The target is a bacterial SnoaL-like domain-containing protein.

Target sequence: MTATLEEKNTALVLDALDTLFNRKDYAKAAQFWSGSYVQHSRHVPAGRDGLFGLVRTLGDLRFEYDRVIAKDDFVWVHSRYTSSASPAALIGVDILRIEDGKLVEHWDVLQDEATRGESAGGHPMFGDTFAGER

Starting antibody Fv, with heavy (HC) and light (LC) chains each numbered sequentially: VH: QVQLVQSGAEVKKPGSSVKVSCKASGGNFDDIAINWVRQAPGQGLEWMGGIFAKFDYINYAQKFQGRVTITADKSTSTAYMELSSLRSEDTAVYYCARNELHDKGIRWYFDVWGQGTTVTVSS VL: QSVLTQPPSASGTPGQRVTISCSGSSSFIRRAYVNWYQQLPGTAPKLLIYDNNKRHSGVPDRFSGSKSGTSASLAISGLQSEDEADYYCAAVRNILPGLVFGGGIKLTVL

The two are predicted to dock like this:
């Protein structure tokens, strides 16, 4: 059975994010990100070099995902980022545009992971358990 | 044994720019980030931004975005902070300070500080 | 206004234990590593405590840090005249930092 465009784009994005954030294989990661990559995140410096520089600087940044939705050339990833440099994770949505099998554009919306005491509804922002209760 | 030595005091007119240098010695410049912190007379400490030169990672405090430029010259192990469109309220001591590098990445506390550079902005 | 709030001054006498506070919202304090700096008159700041409660190399055992609820604290036991200085808390809350200093607190040793 032939994978759809959205299935191919989903697999590409998840492999790219894991390669960069978790495996930290920057040579391989450079094959996923376009040289003309455009970054809209508030905190990430411009271009592919800005993104890779941020990840190198933080050193032990890790990425996890939960829900993923793809439509046309966009992939939306429900993401969790952790680093020993901070006691709290960031939770949010990464939005990636794919063109010709490359990551060409990115947006995000991120916020601090809520504890149980901070949750108005009593449900975690990511996964099945609150941070600090695992 | 890392030391940070800053350039000398400056007297400037409103509307001009100042560029302060911070030379690192006694360590590997590629393993540190250099940050800039200022202190107006009788006031507290205020972080302005920082640079990790090895990866050209630069982060500016929102208040100074657009007026401050932080750069580094790896060949001389020197970081620079340039503040433009100076006003009298920019009169302050400007410190450079380094983040301690950890084997898992940068940590956000300043374990070595320069001696400070006094910048006076007056007509 | 500063995310981290410190009283403007504190005082103590030699030999006493003094606690210096640094306050913020529970959501900020819980999500941050808090650091402490000492600034003697006319000198650059010096790191005392990092990551809430770890002493920097060469800092005497009489300096200790702690964090709970909406506040972080620096405690100085066996207060000495040379401890008269300004003390700043500082924090970075998340992985994508904006570094914040408290307003500083002047400690007077009487």
């Amino acid at each position: 059975m032939t994978a759809t465009l959205e299935e191919k784009n989903t697999a590409l994005v998840l492999d790219a994010l894991d390669t960069l954030f978790n495996r930290k294989d920057y040579a391989k990661a450079a094959q996923f990100w376009s040289g003309s990559y455009v970054q809209h995140s508030r905190h990430v410096p411009a271009g592919r070099d800005g993104l890779f520089g941020l990840v190198r600087t933080l050193g032990d940044l890790r990425f996890e995902y939960d829900r993923v939705i793809a439509k046309d050339d966009f992939v939306w990833v429900h993401s969790r980022y952790t680093s020993s440099a901070s006691p709290a994770a960031l939770i949010g949505v990464d939005i990636l545009r794919i063109e010709d099998g490359k990551l060409v554009e990115h947006w995000d919306v991120l916020q601090d992971e809520a504890t149980r005491g901070e949750s108005a509804g009593g449900h975690p922002m990511f996964g099945d358990t609150f941070a600090g209760e695992r | 044994q890392v030391q940070l030595v800053q350039s000398g005091a400056e007297v400037k007119k409103p509307g001009s720019s100042v560029k302060v240098s911070c030379k690192a010695s006694g360590g590997n410049f590629d393993d540190i980030a250099i940050n800039w912190v200022r202190q107006a007379p009788g006031q507290g400490l205020e972080w302005m931004g920082g640079i990790f030169a090895k990866f050209d990672y630069i982060n500016y405090a929102q208040k100074f975005q657009g007026r401050v430029t932080i750069t580094a010259d790896k060949s001389t192990s020197t970081a620079y902070m340039e503040l433009s469109s100076l006003r009298s309220e920019d009169t302050a001591v400007y410190y450079c300070a380094r983040n301690e590098l950890h084997d898992k990445g940068i940590r956000w506390y300043f374990d070595v500080w320069g001696q400070g550079t006094t910048v006076t902005v007056s007509s | 206004q500063s995310v981290l709030t410190q009283p403007p001054s504190a005082s103590g006498t030699p030999g006493q234990r003094v606690t210096i506070s640094c306050s913020g919202s529970s959501s900020f304090i819980r999500r941050a590593y808090v650091n402490w700096y000492q600034q003697l008159p006319g000198t650059a700041p010096k790191l005392l405590i990092y990551d809430n409660n770890k002493r920097h190399s060469g800092v005497p055992d009489r300096f200790s840090g702690s964090k709970s609820g909406t506040s972080a604290s620096l405690a100085i036991s066996g207060l000495q005249s040379e401890d008269e200085a300004d003390y700043y808390c500082a924090a970075v809350r998340n992985i994508l930092p904006g570094l914040v200093f408290g307003g500083g607190i002047k400690l007077t040793v009487l």

All structures and effects described here come from a computer model, and none has been confirmed by experiment.

What does glutamine in place of LC Tyr33, in CDR-L1, do to binding?

Prediction: Affinity is expected to decrease. The tyrosine rests against the target loop at Ala85, Ser86 and Pro87, while the glutamine candidate cannot be placed reliably. A broad ring may suit these small residues better than a flexible polar side chain.

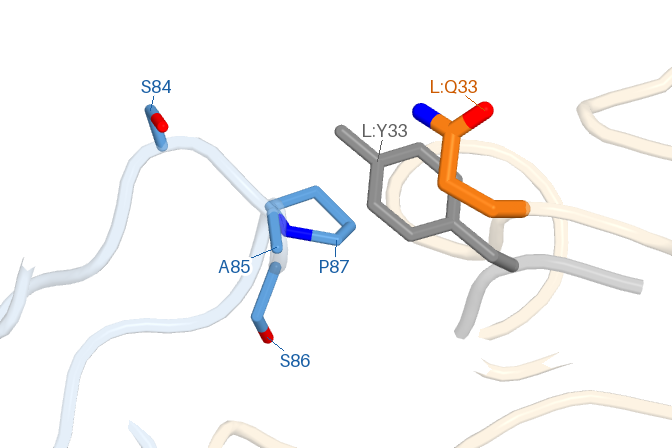
Glutamine (orange) in place of LC Tyr33 (gray), with target Ser84, Ala85, Ser86 and Pro87 (blue). The close-ups each come from a single predicted structure, whose polar contacts are dashed; the text counts only contacts that most of the models share.

How does isoleucine fare in place of HC Phe52, in CDR-H2?

Prediction: This candidate is far less likely to bind, by the model. The phenylalanine lies against Thr57 in a target helix. Isoleucine is also hydrophobic, but it yields no dependable pose, so the cause of the loss is unclear.

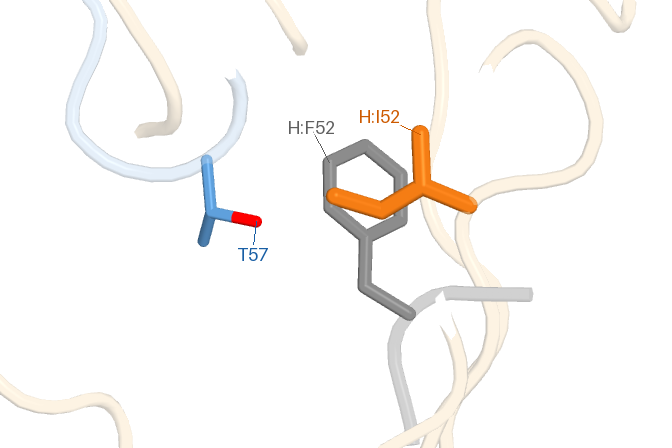
Isoleucine in place of HC Phe52, with target Thr57.

What follows from arginine in place of HC Lys104, in CDR-H3, together with leucine in place of LC Ala32, in CDR-L1?

Prediction: The pair is computed to be strongly unfavorable. HC Lys104 touches target Asp60 and shares a backbone hydrogen bond with it, while LC Ala32 grazes target Pro87. Either larger side chain might crowd the site, but the new pose is uncertain and neither change is tested alone.

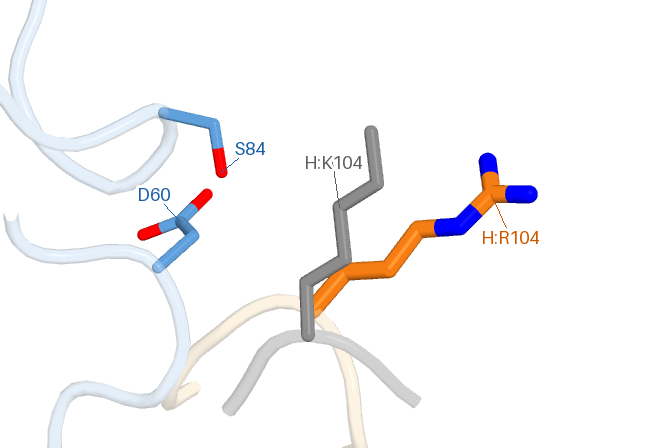
Arginine in place of HC Lys104, with target Asp60 and Ser84.

What is the effect of threonine in place of HC Arg107, in CDR-H3?

Prediction: Predicted affinity decreases sharply. The arginine hydrogen-bonds to target Ser84, and with threonine the model finds no convincing arrangement. Threonine can form such bonds too, but may be too short to reach.

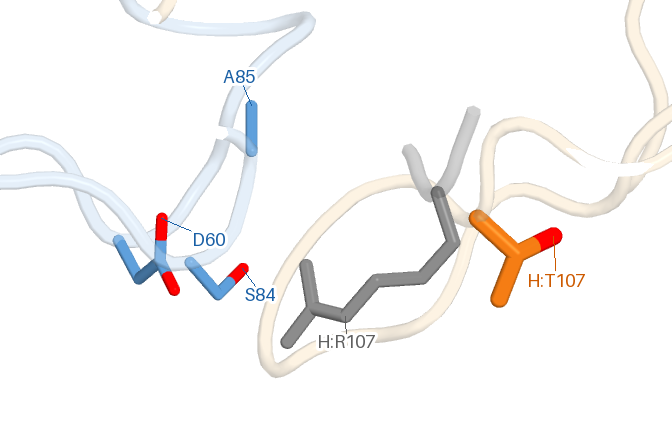
Threonine in place of HC Arg107, with target Asp60, Ser84 and Ala85.

How does phenylalanine in place of LC Leu96, in CDR-L3, compare with the parent sequence?

Prediction: It is expected to enhance affinity. Leucine contacts target His43 and Leu90; phenylalanine keeps these and also reaches Leu54 and Leu110. The larger ring probably fills this mostly hydrophobic patch more completely. This candidate becomes the parent sequence.

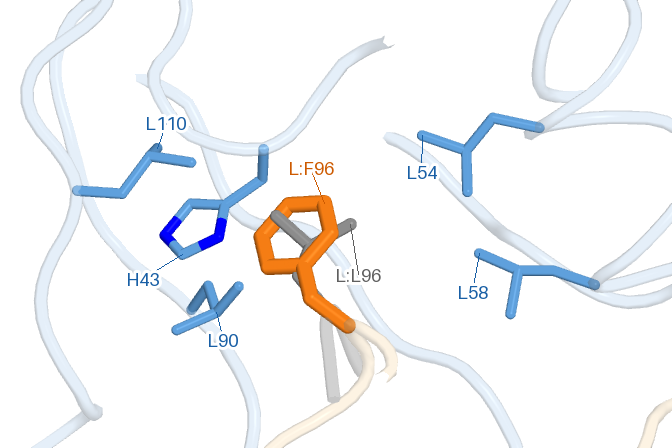
Phenylalanine in place of LC Leu96, with target His43, Leu54, Leu58, Leu90 and Leu110.

What happens with tyrosine in place of HC Leu101, in CDR-H3?

Prediction: Predicted affinity increases, and the change is kept. Leucine only brushes target Thr57, whereas tyrosine rests on it and hydrogen-bonds to the backbone of target Arg56. A ring tipped with a hydroxyl plausibly suits this helix surface. Elsewhere, contact between HC Lys104 and target Asp60 is regained, and LC Ile95 trades target Ser86 for Leu61.

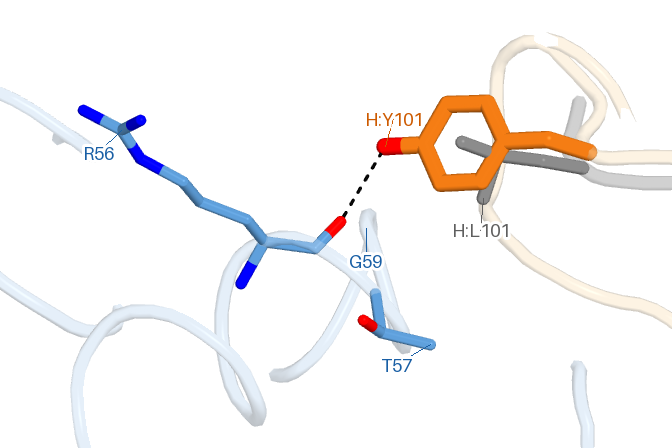
Tyrosine in place of HC Leu101, with target Arg56, Thr57 and Gly59.

What does tyrosine in place of LC Phe28, in CDR-L1, do?

Prediction: Predicted affinity is about the same. Neither ring keeps in contact with the target, so the added hydroxyl presumably finds no partner there. The parent sequence stands.

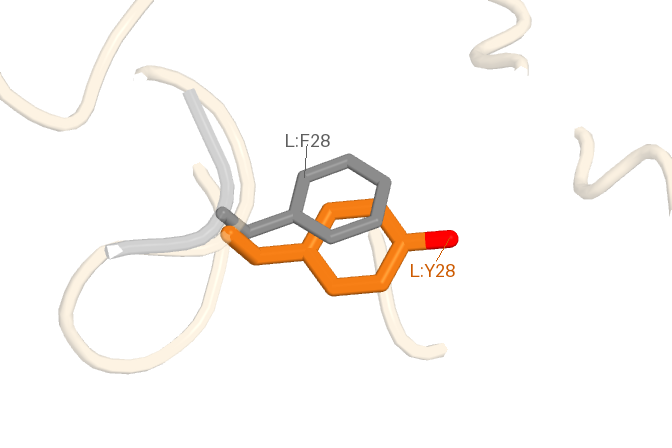
Tyrosine in place of LC Phe28, with no target residue near enough to show.

How does proline fare in place of LC Val92, in CDR-L3?

Prediction: It is computed to be highly unfavorable. Valine has no lasting target contact, yet the proline candidate has no reliable pose. Proline restricts the backbone and may distort the adjoining stretch, LC Arg93 to Phe96, which does meet the target.

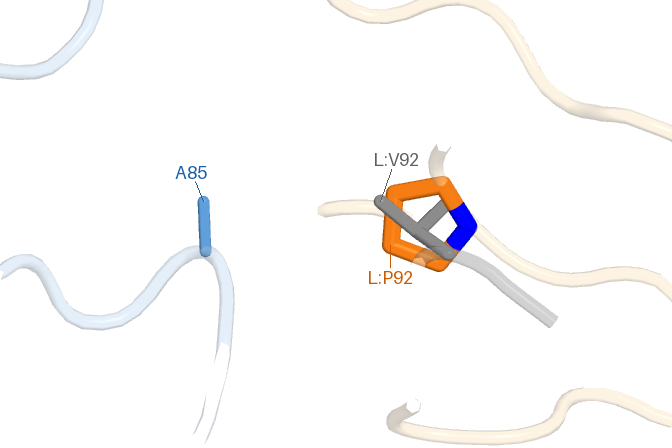
Proline in place of LC Val92, with target Ala85.

What results from valine in place of HC Phe52 together with proline in place of LC Gly98, in CDR-L3?

Prediction: By the model, this candidate is more likely to bind, and both changes enter the parent sequence. Valine only skims target Thr57, where phenylalanine rested, and LC position 98 has no stable contact before or after.

The gains lie elsewhere: HC Arg107 recovers its hydrogen bond to target Ser84, and LC Asn94 bonds to target Ser86 and the Ala88 backbone. Meanwhile LC Ile95 leaves target Leu61 and Ser83, and LC Phe96 leaves target Leu110. The loops may settle differently, but neither change can be credited alone.

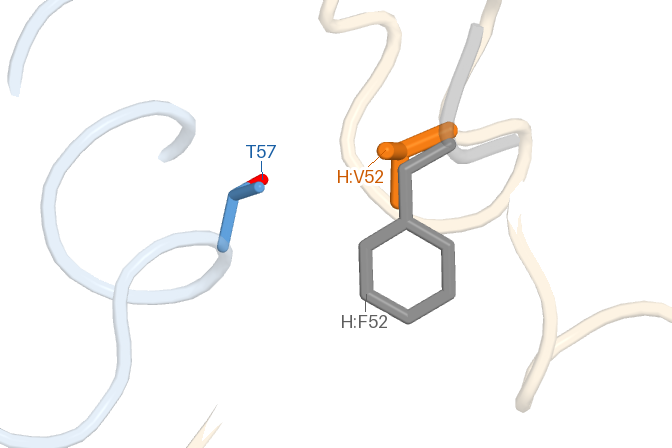
Valine in place of HC Phe52, with target Thr57.

What is the effect of tyrosine in place of HC Trp108, in CDR-H3?

Prediction: It is expected to reduce affinity greatly. Neither residue consistently touches the target, but hydrogen bonds vanish from HC Lys104 to target Asp60 and from LC Asn94 to target Ser86 and Ala88. New contacts, HC Tyr57 with target Gly53 and LC Tyr33 with the target Ser84 backbone, do not appear to compensate. Tryptophan may brace the binding loops.

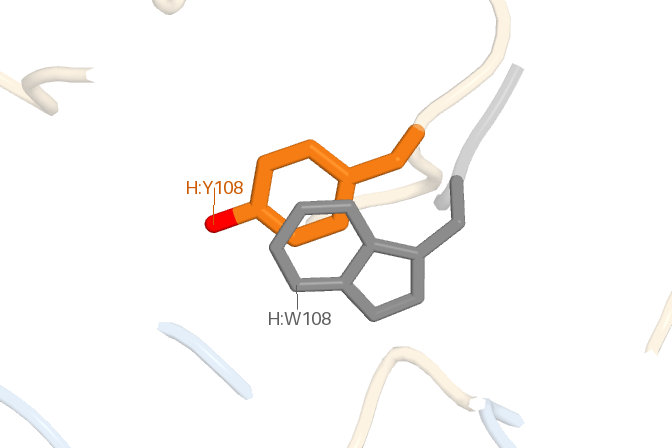
Tyrosine in place of HC Trp108, with no target residue near enough to show.

What happens with lysine in place of LC Tyr33?

Prediction: There is a large decrease in predicted affinity. Lysine hydrogen-bonds to the backbone of target Ser84 but gives up the ring's contact with Ala85, Ser86 and Pro87. HC Lys104 and Arg107 also lose their bonds to target Asp60 and Ser84. As with glutamine, a flexible polar side chain seems a poor substitute for the ring.

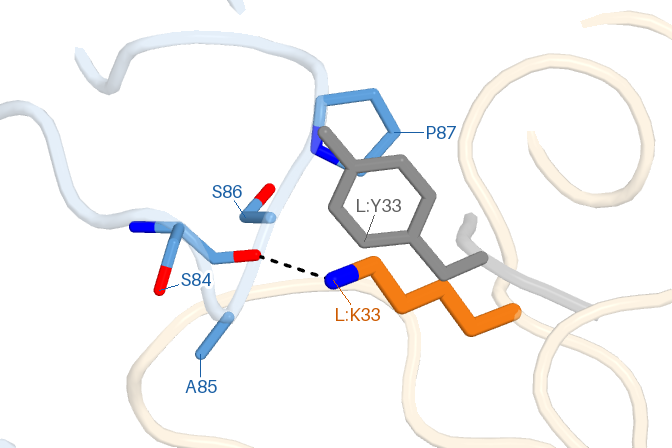
Lysine in place of LC Tyr33, with target Ser84, Ala85, Ser86 and Pro87.

How does glycine in place of HC Lys104 fare alongside tyrosine in place of HC Trp108?

Prediction: The model makes this candidate much less likely to bind. The backbone at HC position 104 bonds to target Ser84 instead of Asp60, and position 108 still has no stable contact. LC Asn94 loses its bonds to target Ser86 and Asp112, and LC Ile95 leaves target Ala85. The tyrosine alone is already very costly, so glycine's share is unknown.

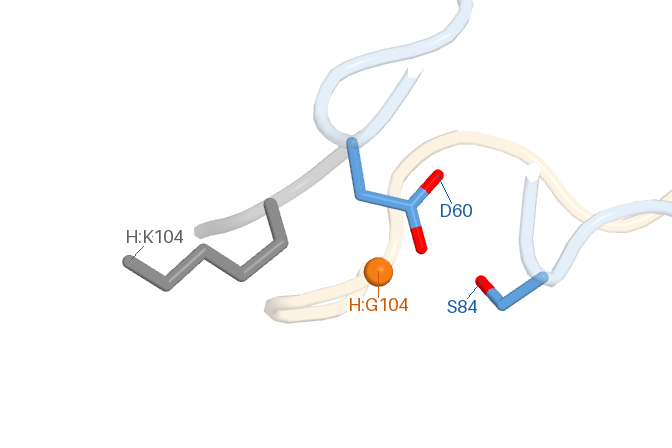
Glycine in place of HC Lys104, with target Asp60 and Ser84.

What about threonine in place of HC Gly105, in CDR-H3, with tyrosine in place of HC Trp108?

Prediction: The combination is computed to be unfavorable. Glycine lightly touches target Thr57, Leu58 and Gly59, while threonine sits against Leu58 and Asp60. HC Tyr108 now grazes target Leu58 and Ala85, and HC Tyr57 reaches target Gly53, but the backbone bond from HC Lys104 to target Asp60 is lost. The decline is smaller than with the tyrosine alone, so threonine's packing may offset part of it.

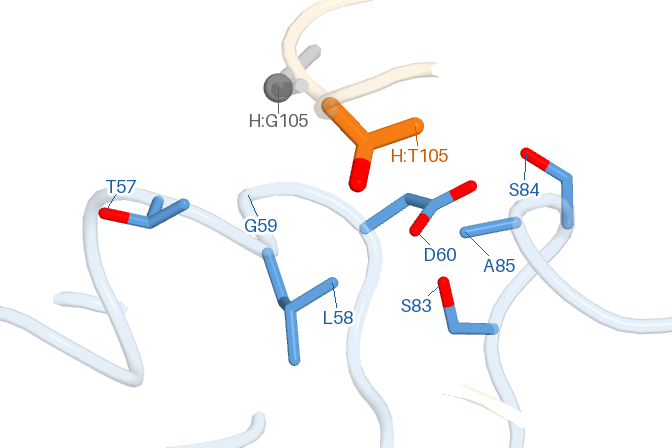
Threonine in place of HC Gly105, with target Thr57 to Asp60 and Ser83 to Ala85.

How does leucine in place of LC Phe96 compare with the current parent sequence?

Prediction: Predicted affinity decreases steeply. Leucine holds on to target His43 but not Leu54 or Leu90. LC Ile95 also leaves target Leu90, and LC Asn94 loses its bond to the target Ala88 backbone. The reversal supports the idea that this patch prefers a large hydrophobic ring.

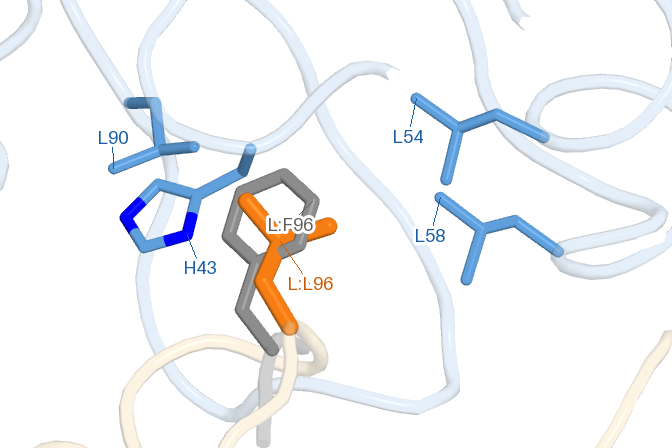
Leucine in place of LC Phe96, with target His43, Leu54, Leu58 and Leu90.

What does asparagine in place of HC Ile106, in CDR-H3, do?

Prediction: This change is expected to reduce affinity severely. Isoleucine nestles against target Thr57 and Leu58 and bonds backbone to backbone with Thr57; asparagine only brushes these and Ala85. HC Lys104 also loses its bond to target Asp60, although the LC gains contacts with target Ser83, Ser86 and Glu118. Hydrophobic packing here probably helps align the HC loop for backbone bonding.

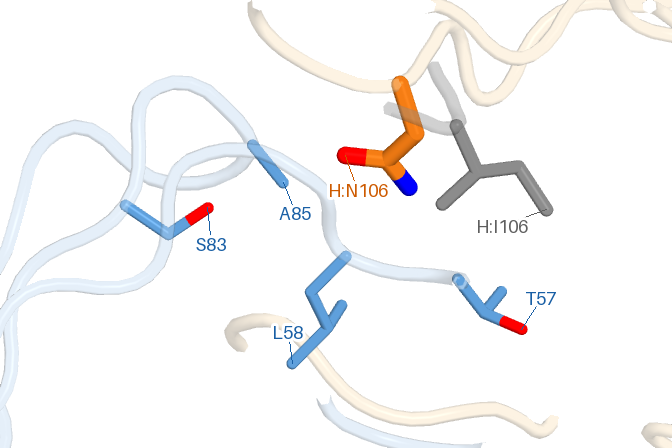
Asparagine in place of HC Ile106, with target Thr57, Leu58, Ser83 and Ala85.

The best candidate overall has valine in place of HC Phe52, tyrosine in place of HC Leu101, phenylalanine in place of LC Leu96 and proline in place of LC Gly98. By the model, it is far more likely to bind than the starting antibody, and its interface is predicted with moderate confidence.

Final sequence: VH: QVQLVQSGAEVKKPGSSVKVSCKASGGNFDDIAINWVRQAPGQGLEWMGGIVAKFDYINYAQKFQGRVTITADKSTSTAYMELSSLRSEDTAVYYCARNEYHDKGIRWYFDVWGQGTTVTVSS VL: QSVLTQPPSASGTPGQRVTISCSGSSSFIRRAYVNWYQQLPGTAPKLLIYDNNKRHSGVPDRFSGSKSGTSASLAISGLQSEDEADYYCAAVRNIFPPLVFGGGIKLTVL

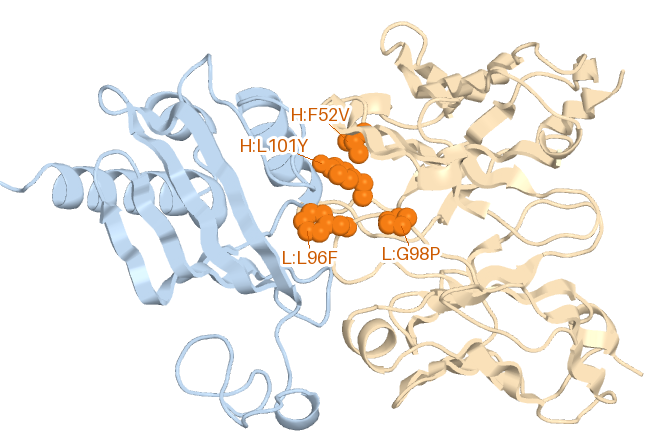
The final complex, with the target pale blue, the binder pale orange and side chains that differ from the start as orange spheres.

Against this target, the predictions favor hydrophobic packing supported by hydrogen bonds. Around the target helix from Gly53 to Leu58, that means aromatic HC Phe55 and Tyr57 and aliphatic HC Ile106, with CDR-H3 backbone bonds to target Thr57 and Asp60. The target patch of His43, Leu54 and Leu90 favors phenylalanine over leucine at LC position 96.

Along target Ser84 to Leu90, the predictions favor a ring at LC Tyr33, a long hydrogen-bond donor at HC Arg107, an amide at LC Asn94 and a hydrophobic side chain at LC Ile95. Positively charged LC Arg30, Arg31 and Arg93 form modelled salt bridges to the acidic patch of target Asp112 and Glu118. These LC arginines, LC Asn94 and Ile95, and HC Phe55 and Tyr57 are never varied, so their roles rest on contacts alone.

The predictions argue against flexible or small polar replacements at LC Tyr33, HC Ile106 and HC Arg107. They also disfavor tyrosine in place of HC Trp108 and proline in place of LC Val92, where the original residues seem to support the interface without steadily touching the target.